Designing a minibinder for a bacterial DUF2249 domain-containing protein

How does a small protein grip a surface that is greasy in one spot and charged in the next? The target, a bacterial DUF2249 domain-containing protein, presents methionine, leucine and proline side chains on a helix, with histidine, aspartate and arginine close by. Covering nonpolar groups releases water and is generally favorable, but burying a polar group is costly unless it finds a new partner. A binder has to manage both at once.

The target sequence: MMTETVLDLRATPPQERHPTVFGTFDHLKAGESFTLVNDHDPMPLHLQFDMNRTGTFEWLTLEKGPEVWRVRVSKVEGSGNCCGGCGG

The starting design, a helical minibinder of 92 residues: SDEEILRVILEIVRILIEKGKEGAINRLREILKQPYSENVHKVARFIIQVIRESDSVREVLRRLRRLVEEMFDPDDPLAQEILRIIDEALAQ

Predicted structure:
């Protein structure tokens, strides 16, 4: 009875996929996750997360096709932007 | 910016069609050495991975088509041009 969110993109109109996925992610608390289900490798979404939510997520492929792709997207625990200085 | 990313993708698509995977990888490596935005560098590294994972130029083109179609406004004239070029090449 756990309340893990599953987003089935196969049933989601293409125009609604981006808002649904990023809206769900943005409402997650640190440590929470949801599962994407798609009929192909969701590589465009992965790249958008890497570009637009850098350092805030983990991407774990649970199932690789050929018919069904499942990916768990998690919001990582982070103290925010202060970690940016540790490269020096 | 989207425009900067789309121009890189367009250039890489043209090189893939004319010179194949090696030409595209060479150009992408040059892009990574230039002061493009971080997002352009992320896209360039991503395309290199797509090229290396794919068995053929056709598979690379299909993956790039999907990337453009899903990431960018379908009304964007650069996106439309990229999709048109890919569709023409795949129709062969």
């Amino acid at each position: 009875m756990m309340t893990e969110t599953v987003l089935d993109l196969r049933a989601t109109p293409p125009q609604e996929r981006h808002p649904t996925v990023f809206g769900t992610f943005d409402h997650l608390k640190a440590g929470e996750s949801f599962t994407l289900v798609n009929d192909h490798d969701p590589m465009p979404l992965h790249l958008q997360f890497d570009m637009n939510r850098t350092g805030t997520f983990e991407w774990l492929t649970l199932e690789k096709g050929p018919e069904v792709w499942r990916v768990r997207v998690s919001k990582v625990e982070g103290s925010g932007n202060c970690c940016g200085g540790c490269g020096g | 910016s989207d425009e900067e990313i789309l121009r890189v993708i367009l250039e890489i698509v043209r090189i893939l069609i004319e010179k194949g995977k090696e030409g595209a990888i060479n150009r992408l490596r040059e892009i990574l050495k230039q002061p493009y935005s971080e997002n352009v560098h992320k896209v360039a590294r991503f395309i290199i991975q797509v090229i290396r994972e794919s068995d053929s130029v056709r598979e690379v083109l299909r993956r790039l088509r999907r990337l453009v179609e899903e990431m960018f406004d379908p009304d964007d004239p650069l996106a439309q041009e990229i999709l048109r070029i890919i569709d023409e090449a795949l129709a062969q």

Every structure and binding effect here comes from computation, not from measurement. Each design is made from the running best and compared with it.

1. Q: Will the target be bound less tightly after R63Q? A: No, about equally tightly, by prediction. Arg63, on the binder's fourth helix, rests against the target's Met43, and glutamine does the same. Both side chains have a nonpolar stalk, which suggests that this contact has little need of the positive charge. The starting design remains the running best.

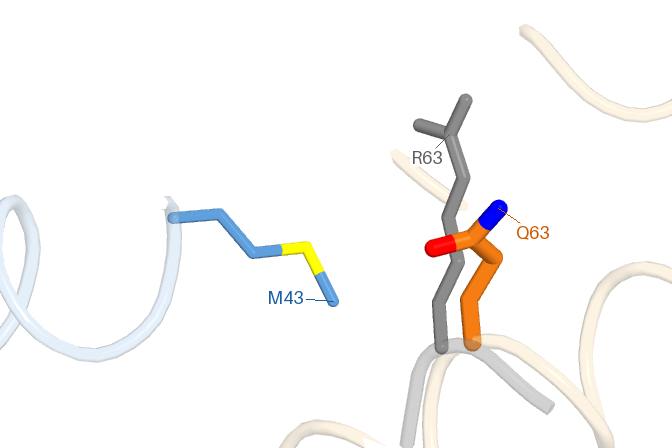
R63Q is shown beside the target's Met43, with the old side chain in gray, the new one in orange and the target in blue. These views use one predicted model apiece and draw its polar contacts as dashes; the description keeps to bonds found in a majority of the models.

2. Q: If V43A, R63Q and R66H are made together, does binding suffer? A: No, predicted binding improves. On the binder's third helix, Ala43 only grazes the target's Leu47, where valine sits against it. On the fourth, Gln63 brushes the target's His40, Asp41 and Met43, while His66 keeps arginine's contact with His40. Elsewhere, binder Glu70 gains a salt bridge to target Arg17, binder Phe46 reaches target His46, and binder Pro74 meets target Gln15. Shorter side chains may let the binder settle differently, but no single substitution can take the credit. All three enter the running best.

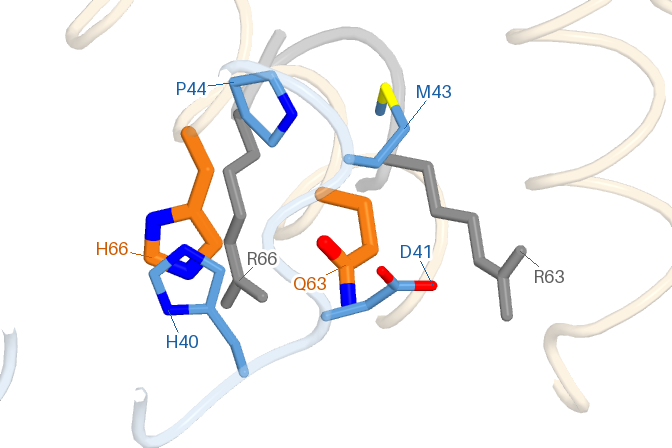
R66H and R63Q are shown with the target's His40, Asp41, Met43 and Pro44.

3. Q: Is binding gained or reduced with H66L and E70T? A: Greatly reduced, in the prediction. In the running best, both of these fourth-helix residues engage the target's His40, His66 by lying against it and Glu70 through a hydrogen bond. Glu70 also pairs with the target's Arg17 and touches its Pro14 and Pro44. The variant cannot be placed reliably on the target, so its contacts are unknown. Threonine lacks glutamate's reach and charge, a plausible cause, though the leucine may contribute.

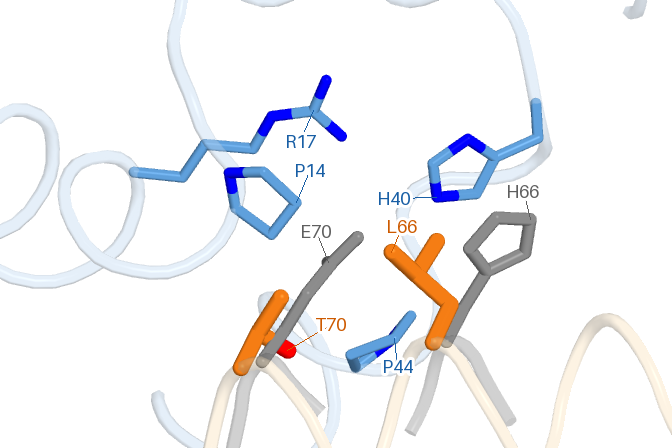
E70T and H66L are laid onto the earlier design's pose, beside the target's Pro14, Arg17, His40 and Pro44.

4. Q: Will the target be bound less tightly after A43I and L67I? A: Yes, it is predicted to be held less tightly. The binder's Ile43 makes fuller contact with the target's Leu47 than alanine does. On the fourth helix, however, Ile67 only skims the target's Pro44, which leucine meets properly. Isoleucine branches nearer the backbone and may fit that spot poorly, although either substitution could be responsible. Neither is kept.

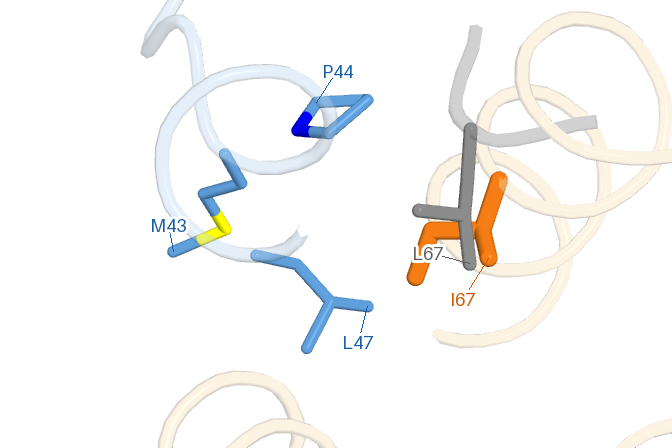
L67I is shown with the target's Met43, Pro44 and Leu47.

5. Q: If N39M is made, does binding suffer? A: Yes, computed binding suffers. Asparagine and methionine at this third-helix position both lie against the target's Met51, but the binder's Leu67 now loses its contact with the target's Pro44. Pairing two methionines sounds attractive, yet the longer side chain may nudge the binder out of place farther along the interface. Asn39 stays.

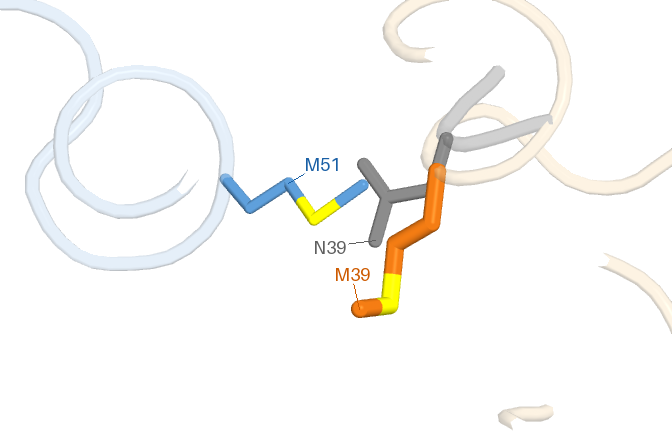
N39M is shown beside the target's Met51.

6. Q: Is binding gained or reduced with K42S and H66F? A: Predicted binding is sharply reduced, and no dependable bound arrangement emerges. In the running best, Lys42 on the third helix lies along the target's Asp50 and hydrogen-bonds to its backbone, while His66 meets the target's His40. Serine is probably too short for lysine's job, and phenylalanine lacks histidine's polar nitrogens. Design 3 also replaces His66, so that position is a suspect too, but neither design isolates it.

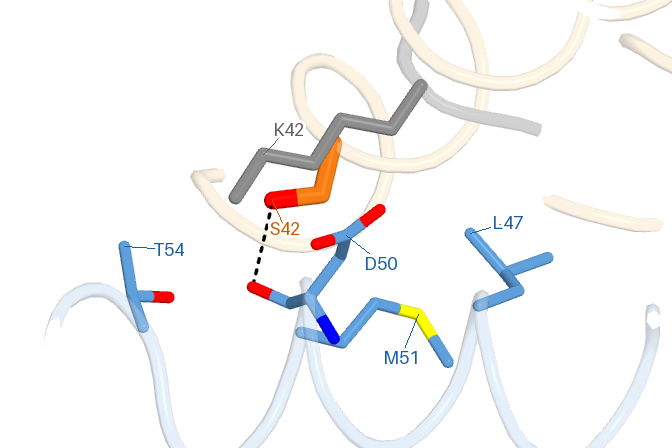
K42S is shown with the target's Leu47, Asp50, Met51 and Thr54.

7. Q: Will the target be bound less tightly after I82T? A: No, more tightly, as modelled. Position 82 lies on the binder's fifth helix, and neither isoleucine nor threonine keeps up any contact with the target. The contacts do not explain this gain. Thr82 joins the running best.

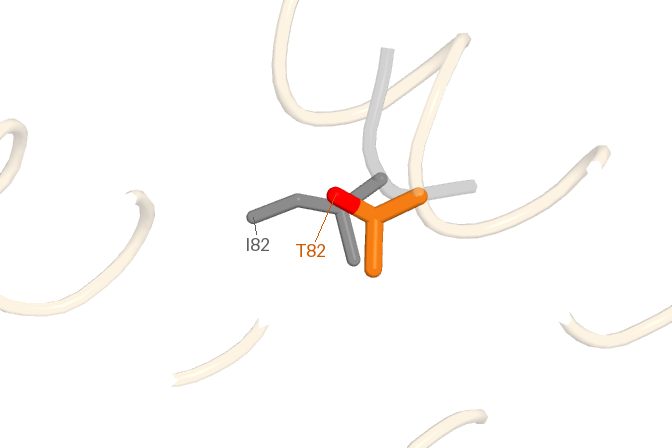
I82T is shown with no target residue near enough to be drawn.

8. Q: If N39V and P74T are made, does binding suffer? A: Yes, it is expected to suffer badly. The binder's Val39 still meets the target's Met51, but Ile5 on the first helix loses hold of that methionine. In a binder loop, Thr74 only brushes the target's Gln15, against which proline rests. A new contact between binder Met71 and target Pro44 evidently does not compensate. Valine is a mediocre helix former, and removing proline can loosen a loop, so either change might be costly. Both are dropped.

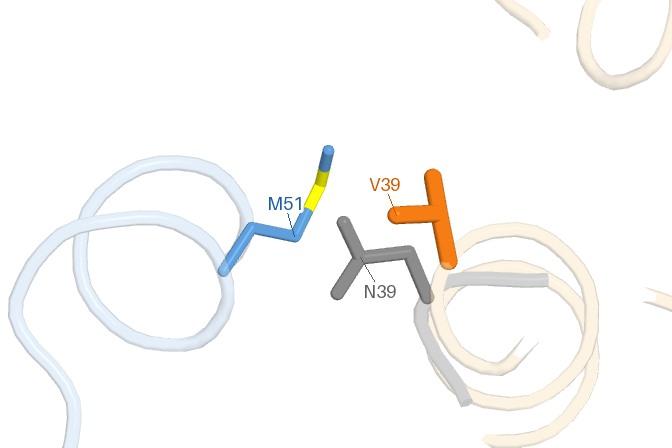
N39V is shown beside the target's Met51.

9. Q: Is binding gained or reduced with N39H and S56T? A: Gained, according to the prediction. The binder's His39 keeps asparagine's contact with the target's Met51 and adds a hydrogen bond to that residue's backbone. Binder position 56, in a loop, has no lasting target contact as serine or threonine. Histidine, offering both a flat face and a hydrogen-bonding nitrogen, is the likelier contributor, though it is not tested alone. Both substitutions are carried forward.

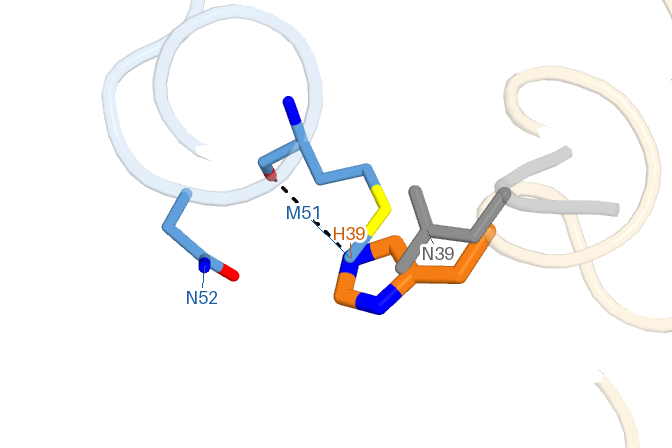
N39H is shown with the target's Met51 and Asn52.

10. Q: Will the target be bound less tightly after S54Y? A: Yes, the computed grip is weaker. Ser54, in a binder loop, makes no sustained contact, whereas tyrosine just reaches the target's Asp41 and Trp69. Binder Glu53 gains a salt bridge to target Lys64, but binder Met71 parts from target Met51. Trading nonpolar packing for contacts at the rim may be a poor bargain. Ser54 stays.

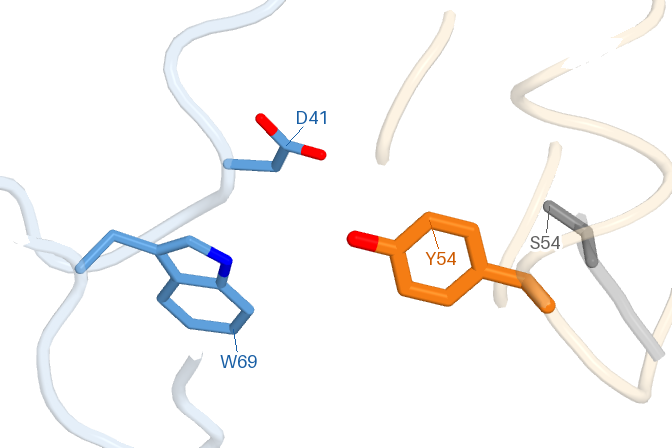
S54Y is shown with the target's Asp41 and Trp69.

11. Q: If M71V is made, does binding suffer? A: Yes, modelled binding suffers. Met71, on the binder's fourth helix, stretches across the target's Leu47, Gln48 and Met51. Valine keeps Gln48 and picks up the target's Pro44, but gives up Leu47 and Met51. Although binder Glu70 gains a contact with target His18, the short branched side chain seems unable to cover the nonpolar patch as methionine does. Met71 is retained.

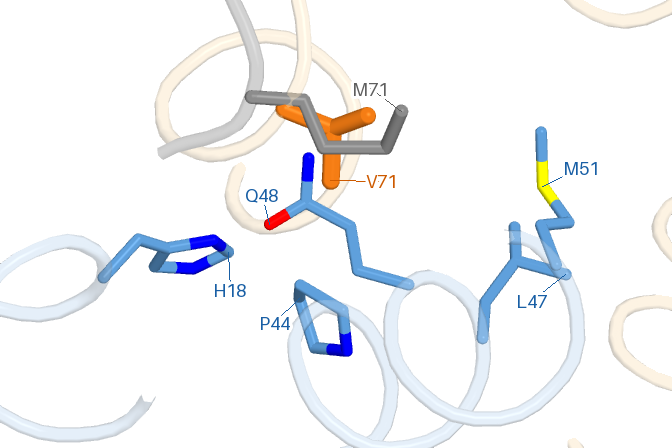
M71V is shown with the target's His18, Pro44, Leu47, Gln48 and Met51.

12. Q: Is binding gained or reduced with F46W? A: Reduced, by a large predicted margin. Like phenylalanine, tryptophan at this third-helix position touches the target's Met43, His46 and Leu47, and it even adds a hydrogen bond to the target's Asp50. But binder Glu70 loses target Pro14, and binder Pro74 loses target Gln15. The larger ring may lever that side of the binder away, at a cost the hydrogen bond cannot repay. Phe46 stays.

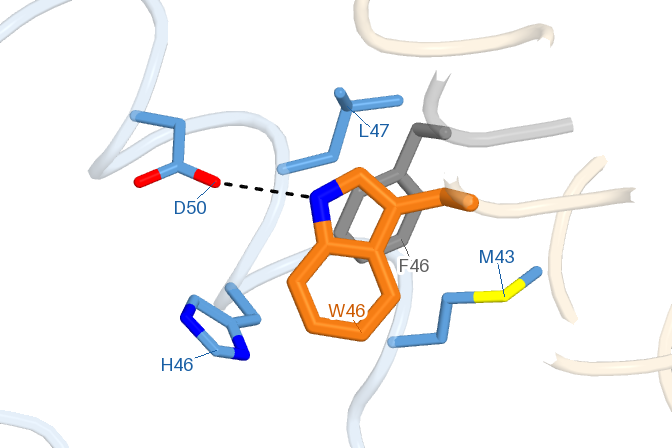
F46W is shown with the target's Met43, His46, Leu47 and Asp50.

13. Q: Will the target be bound less tightly after V50T? A: No, tighter binding is predicted. Val50, on the binder's third helix, sits against the target's Met43, while the similarly shaped but more polar threonine hardly reaches it. Meanwhile binder Ala43 settles onto target Leu47, and binder Gln63 forms a hydrogen bond to the backbone of target Asp41. The benefit therefore appears indirect, perhaps through a small shift in how the helices sit. Thr50 enters the running best.

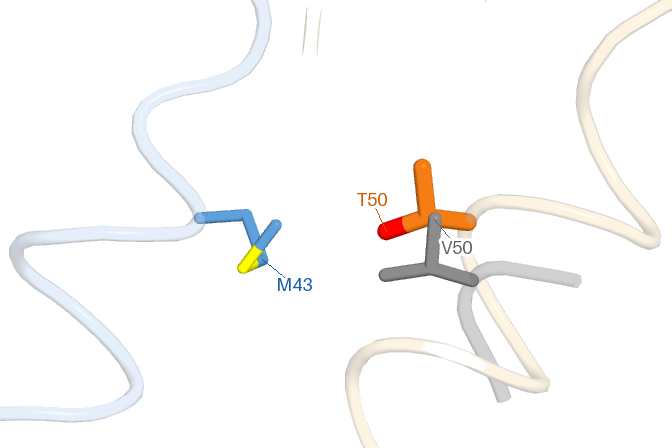
V50T is shown beside the target's Met43.

14. Q: If I5M is made, does binding suffer? A: No, it is expected to hold about steady. From the binder's first helix, isoleucine and methionine both reach the target's Met51, and either nonpolar shape seems adequate. The running best keeps Ile5.

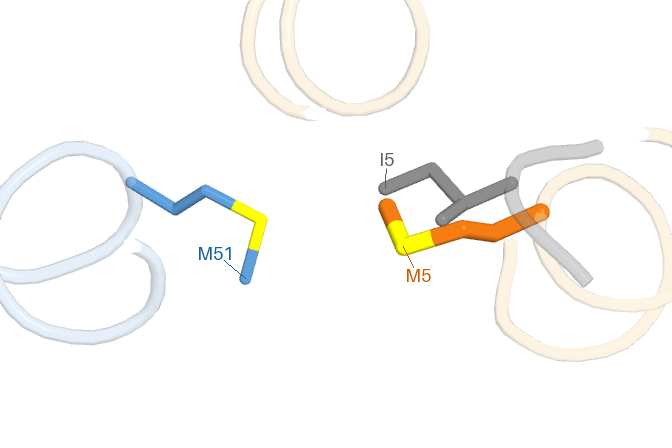
I5M is shown beside the target's Met51.

15. Q: Is binding gained or reduced with H39V and A43Y? A: Computed binding is much reduced. The binder's Val39 loses histidine's hydrogen bond to the target's Met51 and scarcely touches that residue. Binder Tyr43 extends beyond alanine's contact with target Leu47 to reach Met51, from which binder Ile5 separates. Binder Lys42 gains a salt bridge to target Asp50, but loses its close packing there and its hydrogen bond to target Thr54. New contacts from binder Thr50 to target Met43 and from binder Glu70 to target His18 do not rescue the design. Crowding by tyrosine and the loss of histidine may both matter, and neither substitution is kept.

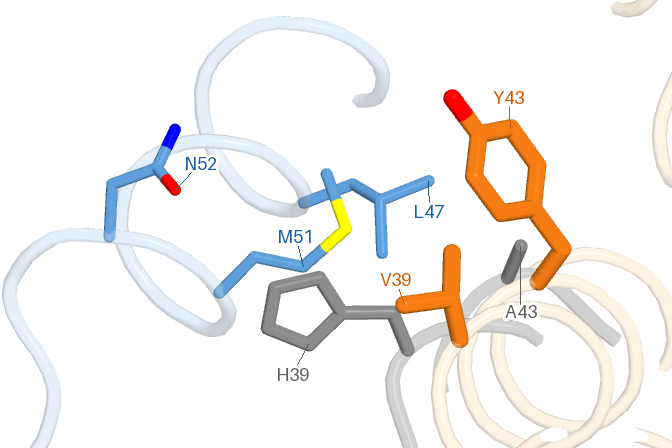
A43Y and H39V are shown with the target's Leu47, Met51 and Asn52.

16. Q: Will the target be bound less tightly after E53D, L67I and E69K? A: Yes, far less tightly, by prediction. Shortening Glu53 on the binder's third helix withdraws a negative charge from beside the target's Asp41, which ought to help. On the fourth helix, however, Ile67 keeps the target's Pro44 but loses its Met43, and Lys69 gives up glutamate's contact with the target's Pro14. The binder's Lys42 and Phe46 also stop resting on target Asp50, and binder Gln63 loses its hydrogen bond to Asp41. These losses seem to outweigh new contacts from binder Thr50 to target Met43 and from binder Met71 to target Pro44. The blame cannot be apportioned, and all three substitutions are dropped.

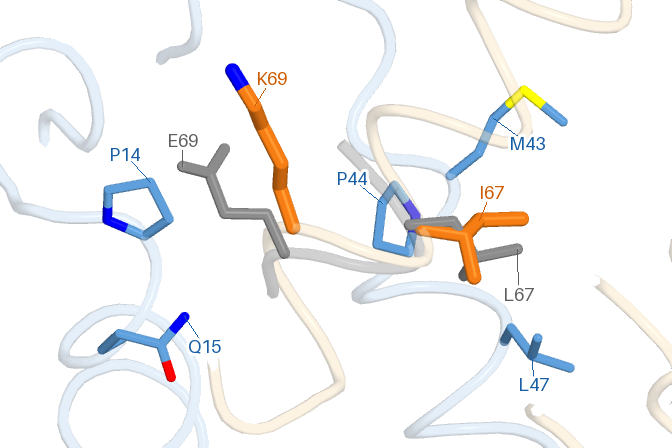
L67I and E69K are shown with the target's Pro14, Gln15, Met43, Pro44 and Leu47.

The overall best is design 13, which carries N39H, V43A, V50T, S56T, R63Q, R66H and I82T. It is predicted to bind far better than the starting design, and its interface is modelled with confidence.

Its sequence: SDEEILRVILEIVRILIEKGKEGAINRLREILKQPYSEHVHKAARFIIQTIRESDTVREVLRQLRHLVEEMFDPDDPLAQETLRIIDEALAQ

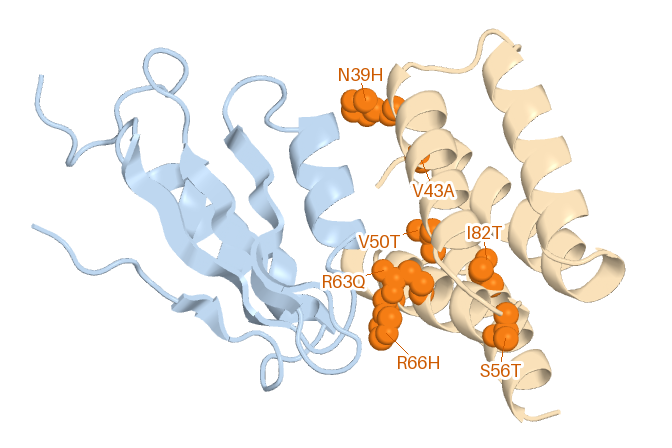
The whole final complex is shown with the target in pale blue, the binder in pale orange and the side chains that differ from the start as orange spheres.

What, then, does this target want? The predictions favor well-fitted nonpolar cover for its Met43, Pro44, Leu47 and Met51. On the binder, that means phenylalanine rather than tryptophan at 46, a long, flexible methionine rather than valine at 71, and either isoleucine or methionine at 5. Leucine at 67 and a small alanine at 43 also appear in the favored designs, though that evidence comes only from combined substitutions.

Around this patch, the predictions favor polar side chains that reach a partner. Binder His39, Lys42 and Gln63 hydrogen-bond to the target's backbone at Met51, Asp50 and Asp41, respectively. Binder Glu70 links the target's Arg17 and His40, with binder His66 alongside. Threonine is favored at binder positions 50 and 82, although it touches the target little or not at all.

The predictions argue against extra bulk at binder positions 46 and 54, and probably 43, against methionine at 39, and against the combinations that put valine at 39 or remove Lys42, His66 or Glu70. A new contact is worth judging by what it costs across the rest of the interface.